# Mutating a nanobody against an SRP54 helical bundle

The target is the signal recognition particle SRP54 helical bundle domain-containing protein from Candidatus Marsarchaeota, and the binder is a nanobody (VHH).

Target sequence: MGAVLKSSEFVKEVEQALADVIGSVSASVVVQQALARAERIQSFPEVFEELCNSLFGTSSGVLIKEVTKTIAKKRGIVRANISLKELFDTISQKTL

Starting nanobody: EVQLVESGGGLVQPGGSLTLSCAASGSTISGSVLAWYRQAPGKKRELVAGILIDGLTVYADSVKGRFTISRDNAKNSVYLQMNSLRAEDTAVYYCAVQPLGLGSPEHWGQGTLVTVSS

In silico complex, binder last:
Amino acid sequence: MGAVLKSSEFVKEVEQALADVIGSVSASVVVQQALARAERIQSFPEVFEELCNSLFGTSSGVLIKEVTKTIAKKRGIVRANISLKELFDTISQKTL
Amino acid sequence: EVQLVESGGGLVQPGGSLTLSCAASGSTISGSVLAWYRQAPGKKRELVAGILIDGLTVYADSVKGRFTISRDNAKNSVYLQMNSLRAEDTAVYYCAVQPLGLGSPEHWGQGTLVTVSS
């Protein structure tokens, strides 16, 4: 219950961070598609990355890094080179 | 400059159907994310339906199974088929187009009013 709520907050933060880079219309549609493809919420980070790779090709890495950095900064997480999956796992757990 | 013109809004009874159309000019829609949004009085604008450049679609939970987004690249147009309309679907509906890319500008129509009332 608490972990599900934190997971939904993470998805909203990904959408907001993505919107700063590609615009709100594109971000909303991309994030909703990643949610629709994910079989479980735990799969969202990987599915989102796969979708970004498909849509943006070689630019996807920079995009995903910017999204991850924005969320980590907002959450006060100061781990160098944290991945989006690691960030999701950190935020979805009760301990940091 | 991209211009978007919505049409097809109006007054309809609950359970009825409407088709919204959005004609784009000034650029092709084939490389763009396409979406319909709606805004009810006193509420924030919300995504209703969207379609990615590869044809994949998404829907808000509240309209899933009732609404269908589609595109016609030859007519440079996007559509929203709305079936089984309910009072809570009453809103101004906006077409939005955004080329997929970093820093891409988004384009909006002026909106078309849909009123679902007995």
């Amino acid at each position: 219950m608490g972990a599900v709520l934190k997971s939904s907050e993470f998805v909203k933060e990904v959408e907001q961070a993505l919107a700063d880079v590609i615009g709100s219309v594109s971000a909303s549609v991309v994030v909703q598609q990643a949610l629709a493809r994910a079989e479980r919420i735990q799969s969202f980070p990987e599915v989102f990355e796969e979708l970004c790779n498909s849509l943006f090709g070689t630019s996807s890495g920079v995009l995903i890094k910017e999204v991850t950095k924005t969320i980590a900064k907002k959450r006060g997480i100061v781990r160098a080179n944290i991945s989006l999956k690691e960030l999701f796992d950190t935020i979805s757990q009760k301990t940091l | 400059e991209v211009q978007l013109v919505e049409s097809g809004g109006g007054l309809v009874q609950p359970g009825g159907s409407l088709t919204l159309s959005c004609a784009a000019s000034g650029s092709t829609i084939s490389g763009s994310v396409l979406a319909w949004y709606r805004q009810a009085p006193g509420k924030k604008r919300e995504l209703v339906a969207g379609i990615l450049i590869d044809g994949l679609t998404v829907y808000a939970d509240s309209v899933k199974g009732r609404f269908t987004i589609s595109r016609d690249n030859a007519k440079n147009s996007v559509y929203l088929q709305m079936n089984s309309l309910r009072a809570e679907d009453t809103a101004v509906y906006y077409c939005a187009v955004q080329p997929l890319g970093l820093g891409s500008p988004e384009h909006w129509g002026q909106g078309t009013l849909v009123t679902v009332s007995s």

The site is mostly helical. Target residues V21 to S26 offer backbone groups and small side chains, V29 leads on to the polar Q32, Q33 and R37, and L51, L55, F56 and L63 form a hydrophobic surface. Numbering is sequential along each chain and follows no antibody scheme.

All structures and binding outcomes here come from prediction, not measurement. Each nanobody mutant is built on and compared with the reference, the best design so far.

## G101V

G101 in CDR3 grazes target V21, I22 and F56. With G101V in place, the binder is predicted to fall far below the reference. No reliable pose emerges. The loop may need glycine's small size or backbone freedom.

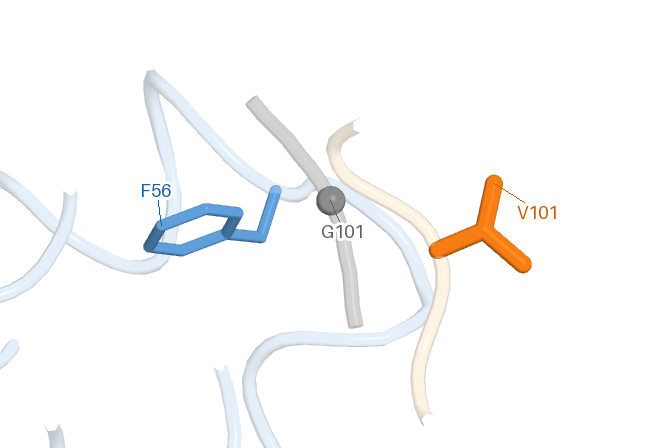
G101V beside target F56, with the old side chain gray, the new one orange and the target blue. The close-ups each come from a single predicted structure, whose polar contacts are dashed; the text counts only contacts that most of the models share.

## A96Y

A96 in CDR3 rests against target V25. The A96Y mutant ranks far below the reference in predicted binding. It cannot be placed with confidence, probably because a pocket suited to a methyl group cannot hold an aromatic ring.

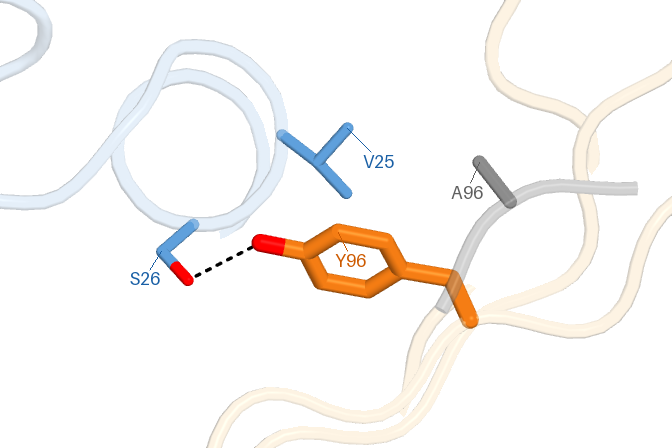
A96Y with target V25 and S26.

## Q98R

Q98 in CDR3 hydrogen-bonds to the target backbone at I22 and S26 and to the S26 side chain, and touches G23 and V25. Next to the reference, Q98R is predicted to bind far worse. Its pose is uncertain. Arginine is longer and lacks glutamine's acceptor oxygen, so it likely fits this network poorly.

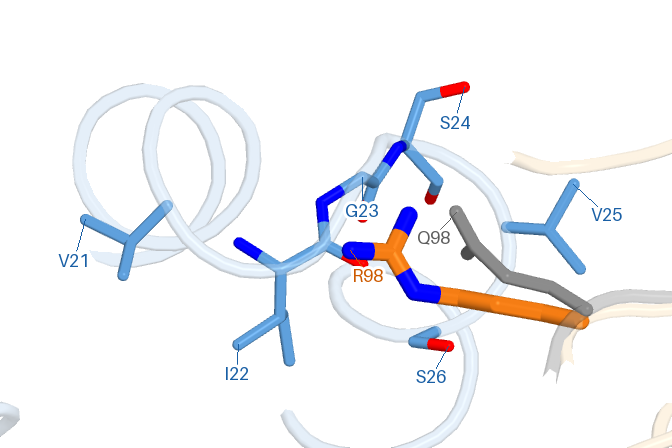
Q98R overlaid on the reference pose, with target V21 through S26.

## L56S

L56 in CDR2 lies against target Q33. The L56S mutant gains predicted affinity and becomes the reference. Serine hydrogen-bonds to Q33, while binder L52 reaches target L51 and binder D54 forms a salt bridge with target R37. A small polar residue seems to suit this polar surface and may let CDR2 settle closer.

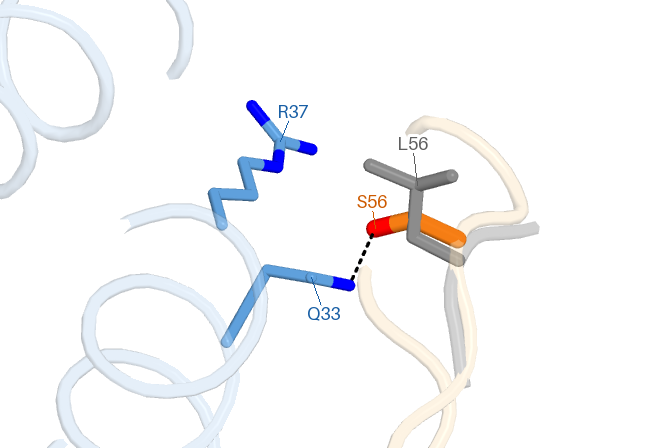
L56S with target Q33 and R37.

## D54I

D54 in CDR2 now pairs with target R37. With D54I in place, the modelled binder badly underperforms the reference. No dependable complex results, plausibly because isoleucine leaves the arginine without its opposite charge.

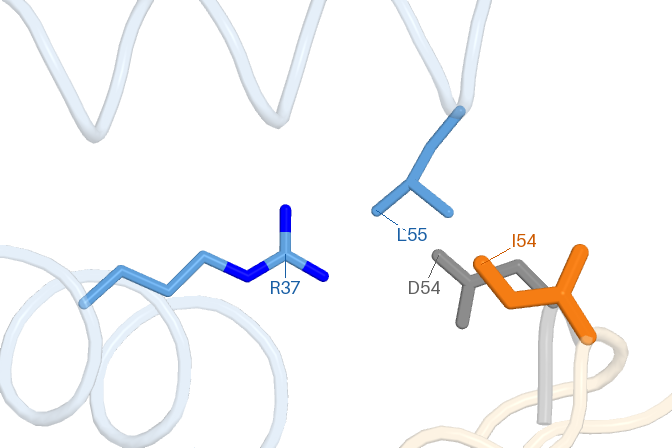
D54I overlaid on the reference pose, with target R37 and L55.

## Q98V/L102Y/G103I

In CDR3, Q98 hydrogen-bonds to target I22, V25 and S26, L102 brushes target V21, I22 and L63, and G103 bonds backbone to backbone with V21. Together, Q98V/L102Y/G103I put predicted binding far below the reference. The pose is unresolved. Losing the amide or crowding the backbone bond could be responsible, but the effects cannot be separated.

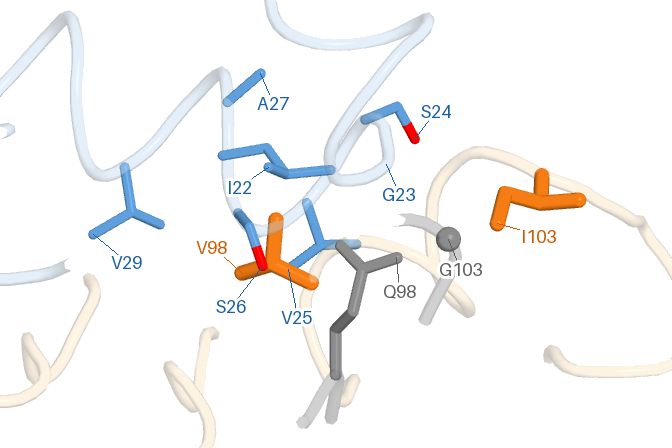
Q98V and G103I overlaid on the reference pose, with target I22 through A27 and V29.

## V33A/L100V/E106L

Binder V33 contacts target S26 and V29, and binder L100 covers target L55 and F56. Binder E106 hydrogen-bonds to target S24 and touches V25. Next to the reference, V33A/L100V/E106L is expected to bind far worse. It finds no convincing pose. Shorter hydrophobic side chains and the loss of a polar partner may each contribute.

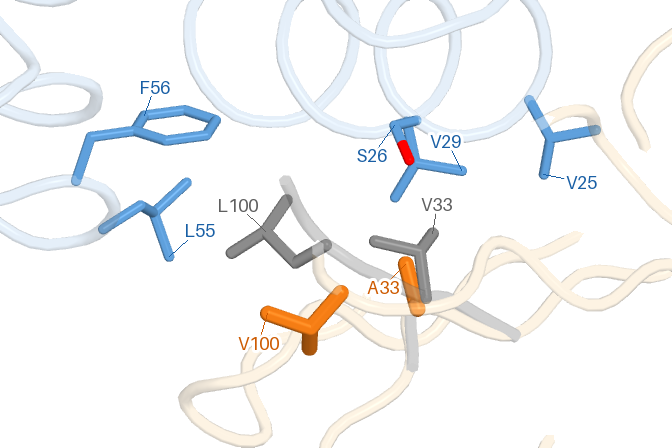
V33A and L100V overlaid on the reference pose, with target V25, S26, V29, L55 and F56.

## L102F

Binder L102 only skims target V21, I22 and L63. The L102F mutant gains computed affinity and is carried forward. Phenylalanine nestles against target V21, F56, S59 and L63, apparently filling a largely hydrophobic hollow that leucine leaves open.

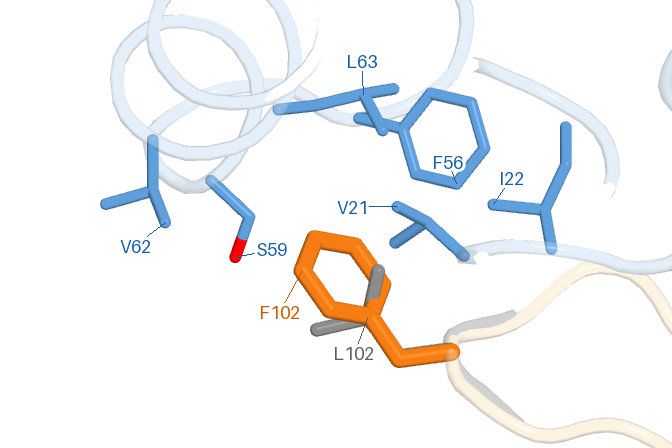
L102F with target V21, I22, F56, S59, V62 and L63.

## I53T

I53 in CDR2 makes marginal contact with target L55. With I53T in place, the binder is predicted to trail the reference by a wide margin. Its placement is unreliable, and so light a contact does not explain the loss.

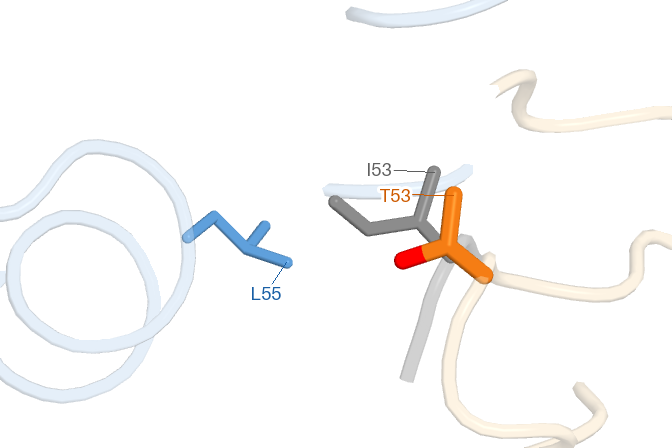
I53T overlaid on the reference pose, with target L55.

## I53T/V58S/P105K

Binder I53 grazes target L55, binder V58 leans on target Q32 and Q33, and P105 in CDR3 has no consistent target contact. The set I53T/V58S/P105K outperforms the reference in prediction and replaces it.

S58 keeps valine's contacts and adds a hydrogen bond to target Q32. T53 still grazes L55, and K105 finds no steady partner. Binder L52 gains contact with target L55, and binder E106 trades its bond to target S24 for one to the V25 backbone. Binder S56 and the T57 backbone lose their bonds to target Q33.

The new hydroxyl at 58 may help, as may freeing CDR3 from proline, but neither is tested alone. The contacts do not show why I53T is tolerated in this company.

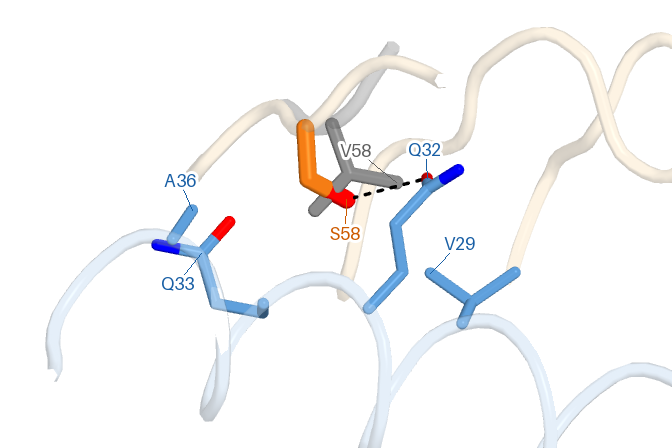
V58S with target V29, Q32, Q33 and A36.

## L100Y

L100 in CDR3 sits on target L55 and F56. Next to the reference, L100Y is predicted to bind worse. Tyrosine keeps the F56 contact but exchanges packing against L55 for a hydrogen bond to its backbone. Binder D54 now touches L55, and binder F102 loses target L63 while gaining I22. The larger ring may push the loop from its better hydrophobic fit.

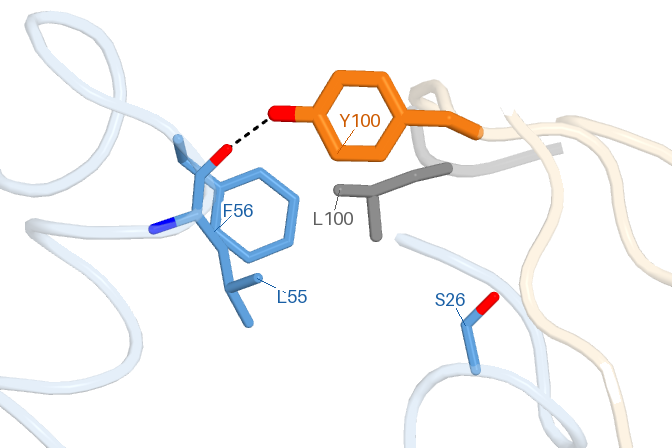
L100Y with target S26, L55 and F56.

## S58Q

Binder S58 touches target Q32 and Q33 and hydrogen-bonds to Q32. The S58Q mutant loses predicted affinity. Glutamine touches both residues but drops the bond, perhaps because it is too long to align. Binder D54 gains target L55 and binder E106 regains target S24, apparently without compensating.

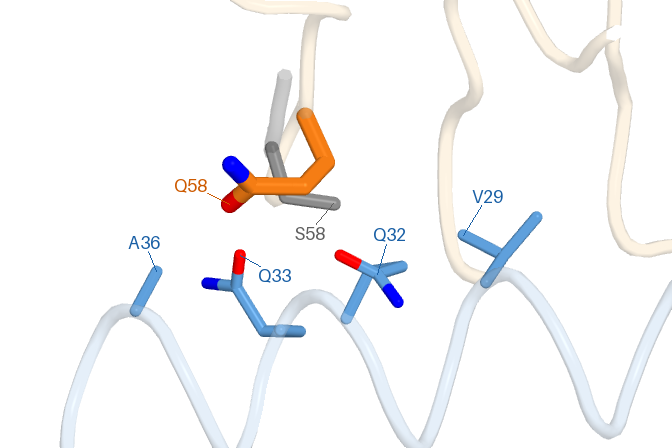
S58Q with target V29, Q32, Q33 and A36.

## V33G

V33 in CDR1 fits against target S26 and V29. With V33G in place, computed binding falls far short of the reference. Glycine makes no lasting target contact, although binder Q98 now presses against S26. Removing the side chain probably leaves a cavity.

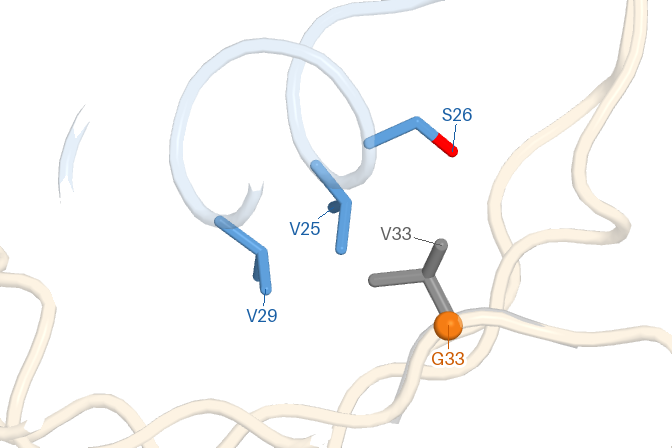
V33G with target V25, S26 and V29.

## S104E

S104 in CDR3 lightly touches target I22 and G23. S104E stands about level with the reference in predicted binding and is not kept. Glutamate only brushes I22, and binder E106 loses its bond to the target V25 backbone. This peripheral position seems to have room for a charge.

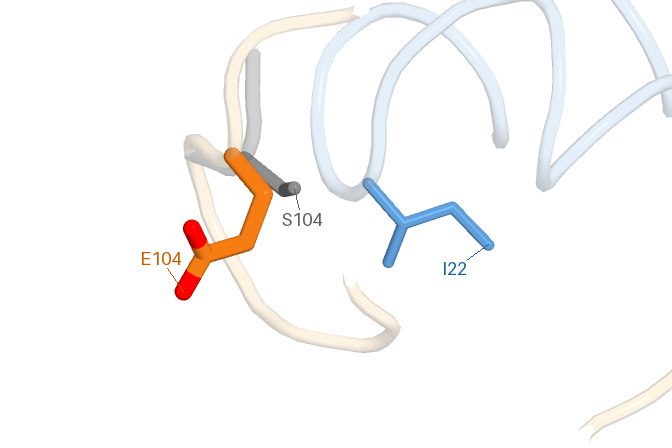
S104E with target I22.

## V33L/L52Y/F102P

Binder V33 meets target S26 and V29, and binder L52 spans target V29, V30, Q33, L51 and L55. Binder F102 lies among target V21, F56, S59 and L63. Next to the reference, V33L/L52Y/F102P is predicted to bind far worse. No trustworthy pose remains. Crowding at 33 or 52 and loss of the ring at 102 are all possible causes.

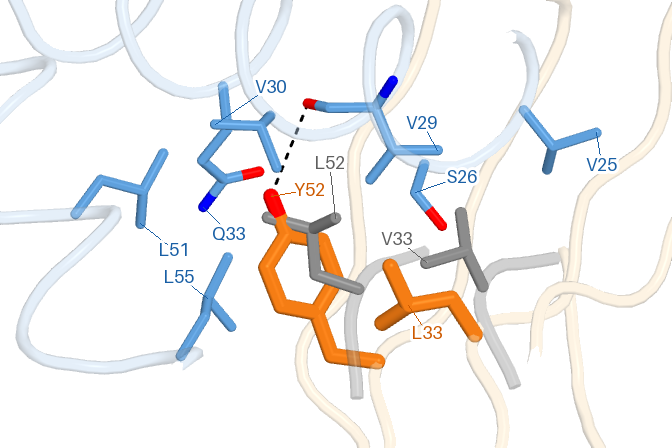
L52Y and V33L with target V25, S26, V29, V30, Q33, L51 and L55.

## Y59A

Y59 in CDR2 scarcely reaches target Q32. The Y59A mutant roughly keeps its predicted affinity, and the reference is unchanged. Alanine makes the same faint contact, suggesting that the ring adds little to the interface.

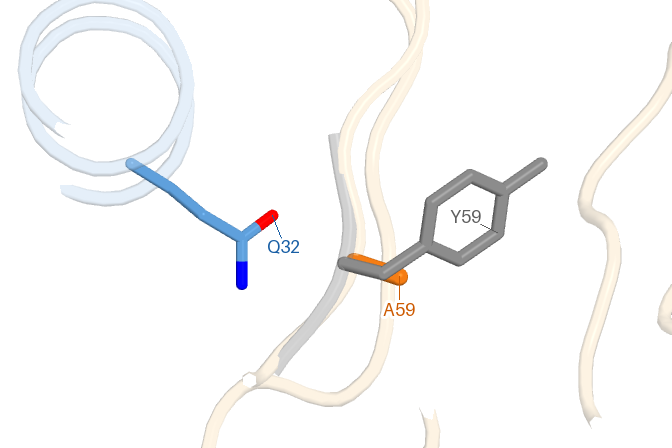
Y59A with target Q32.

## The final design: I53T/L56S/V58S/L102F/P105K

The best design carries these five mutations and is predicted to bind far better than the starting nanobody, with a confidently modelled interface.

Final sequence: EVQLVESGGGLVQPGGSLTLSCAASGSTISGSVLAWYRQAPGKKRELVAGILTDGSTSYADSVKGRFTISRDNAKNSVYLQMNSLRAEDTAVYYCAVQPLGFGSKEHWGQGTLVTVSS

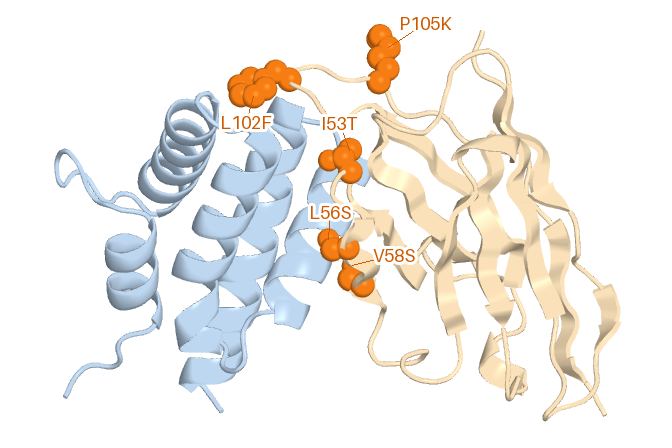
The final complex, with the target pale blue, the binder pale orange and side chains that differ from the start as orange spheres.

## What this target wants

The predictions favor closely fitted nonpolar side chains over the target's hydrophobic surfaces. In the binder, these are phenylalanine at 102 beside target F56 and L63, leucine at 100 on target L55 and F56, leucine at 52 between target V29 and L55, and valine at 33 against target S26 and V29. Binder A96 and framework Y37 and W108 surround target V25, while framework L47 meets target S28, V29 and Q32.

They also favor well-placed polar groups. Binder Q98, G103 and E106 hydrogen-bond to the target backbone between V21 and S26. In CDR2, aspartate at 54 and serine at 56 engage target R37 in the final model, and serine at 58 bonds to target Q32.

The predictions argue against bulk at binder positions 96 and 101, arginine at 98, tyrosine at 100, glutamine at 58, and removing the side chain at 33 or putting a hydrophobe in place of the acid at 54. Threonine at 53 is tolerated only alongside V58S/P105K in this series, whereas positions 59 and 104 accept the mutations tried with little predicted effect.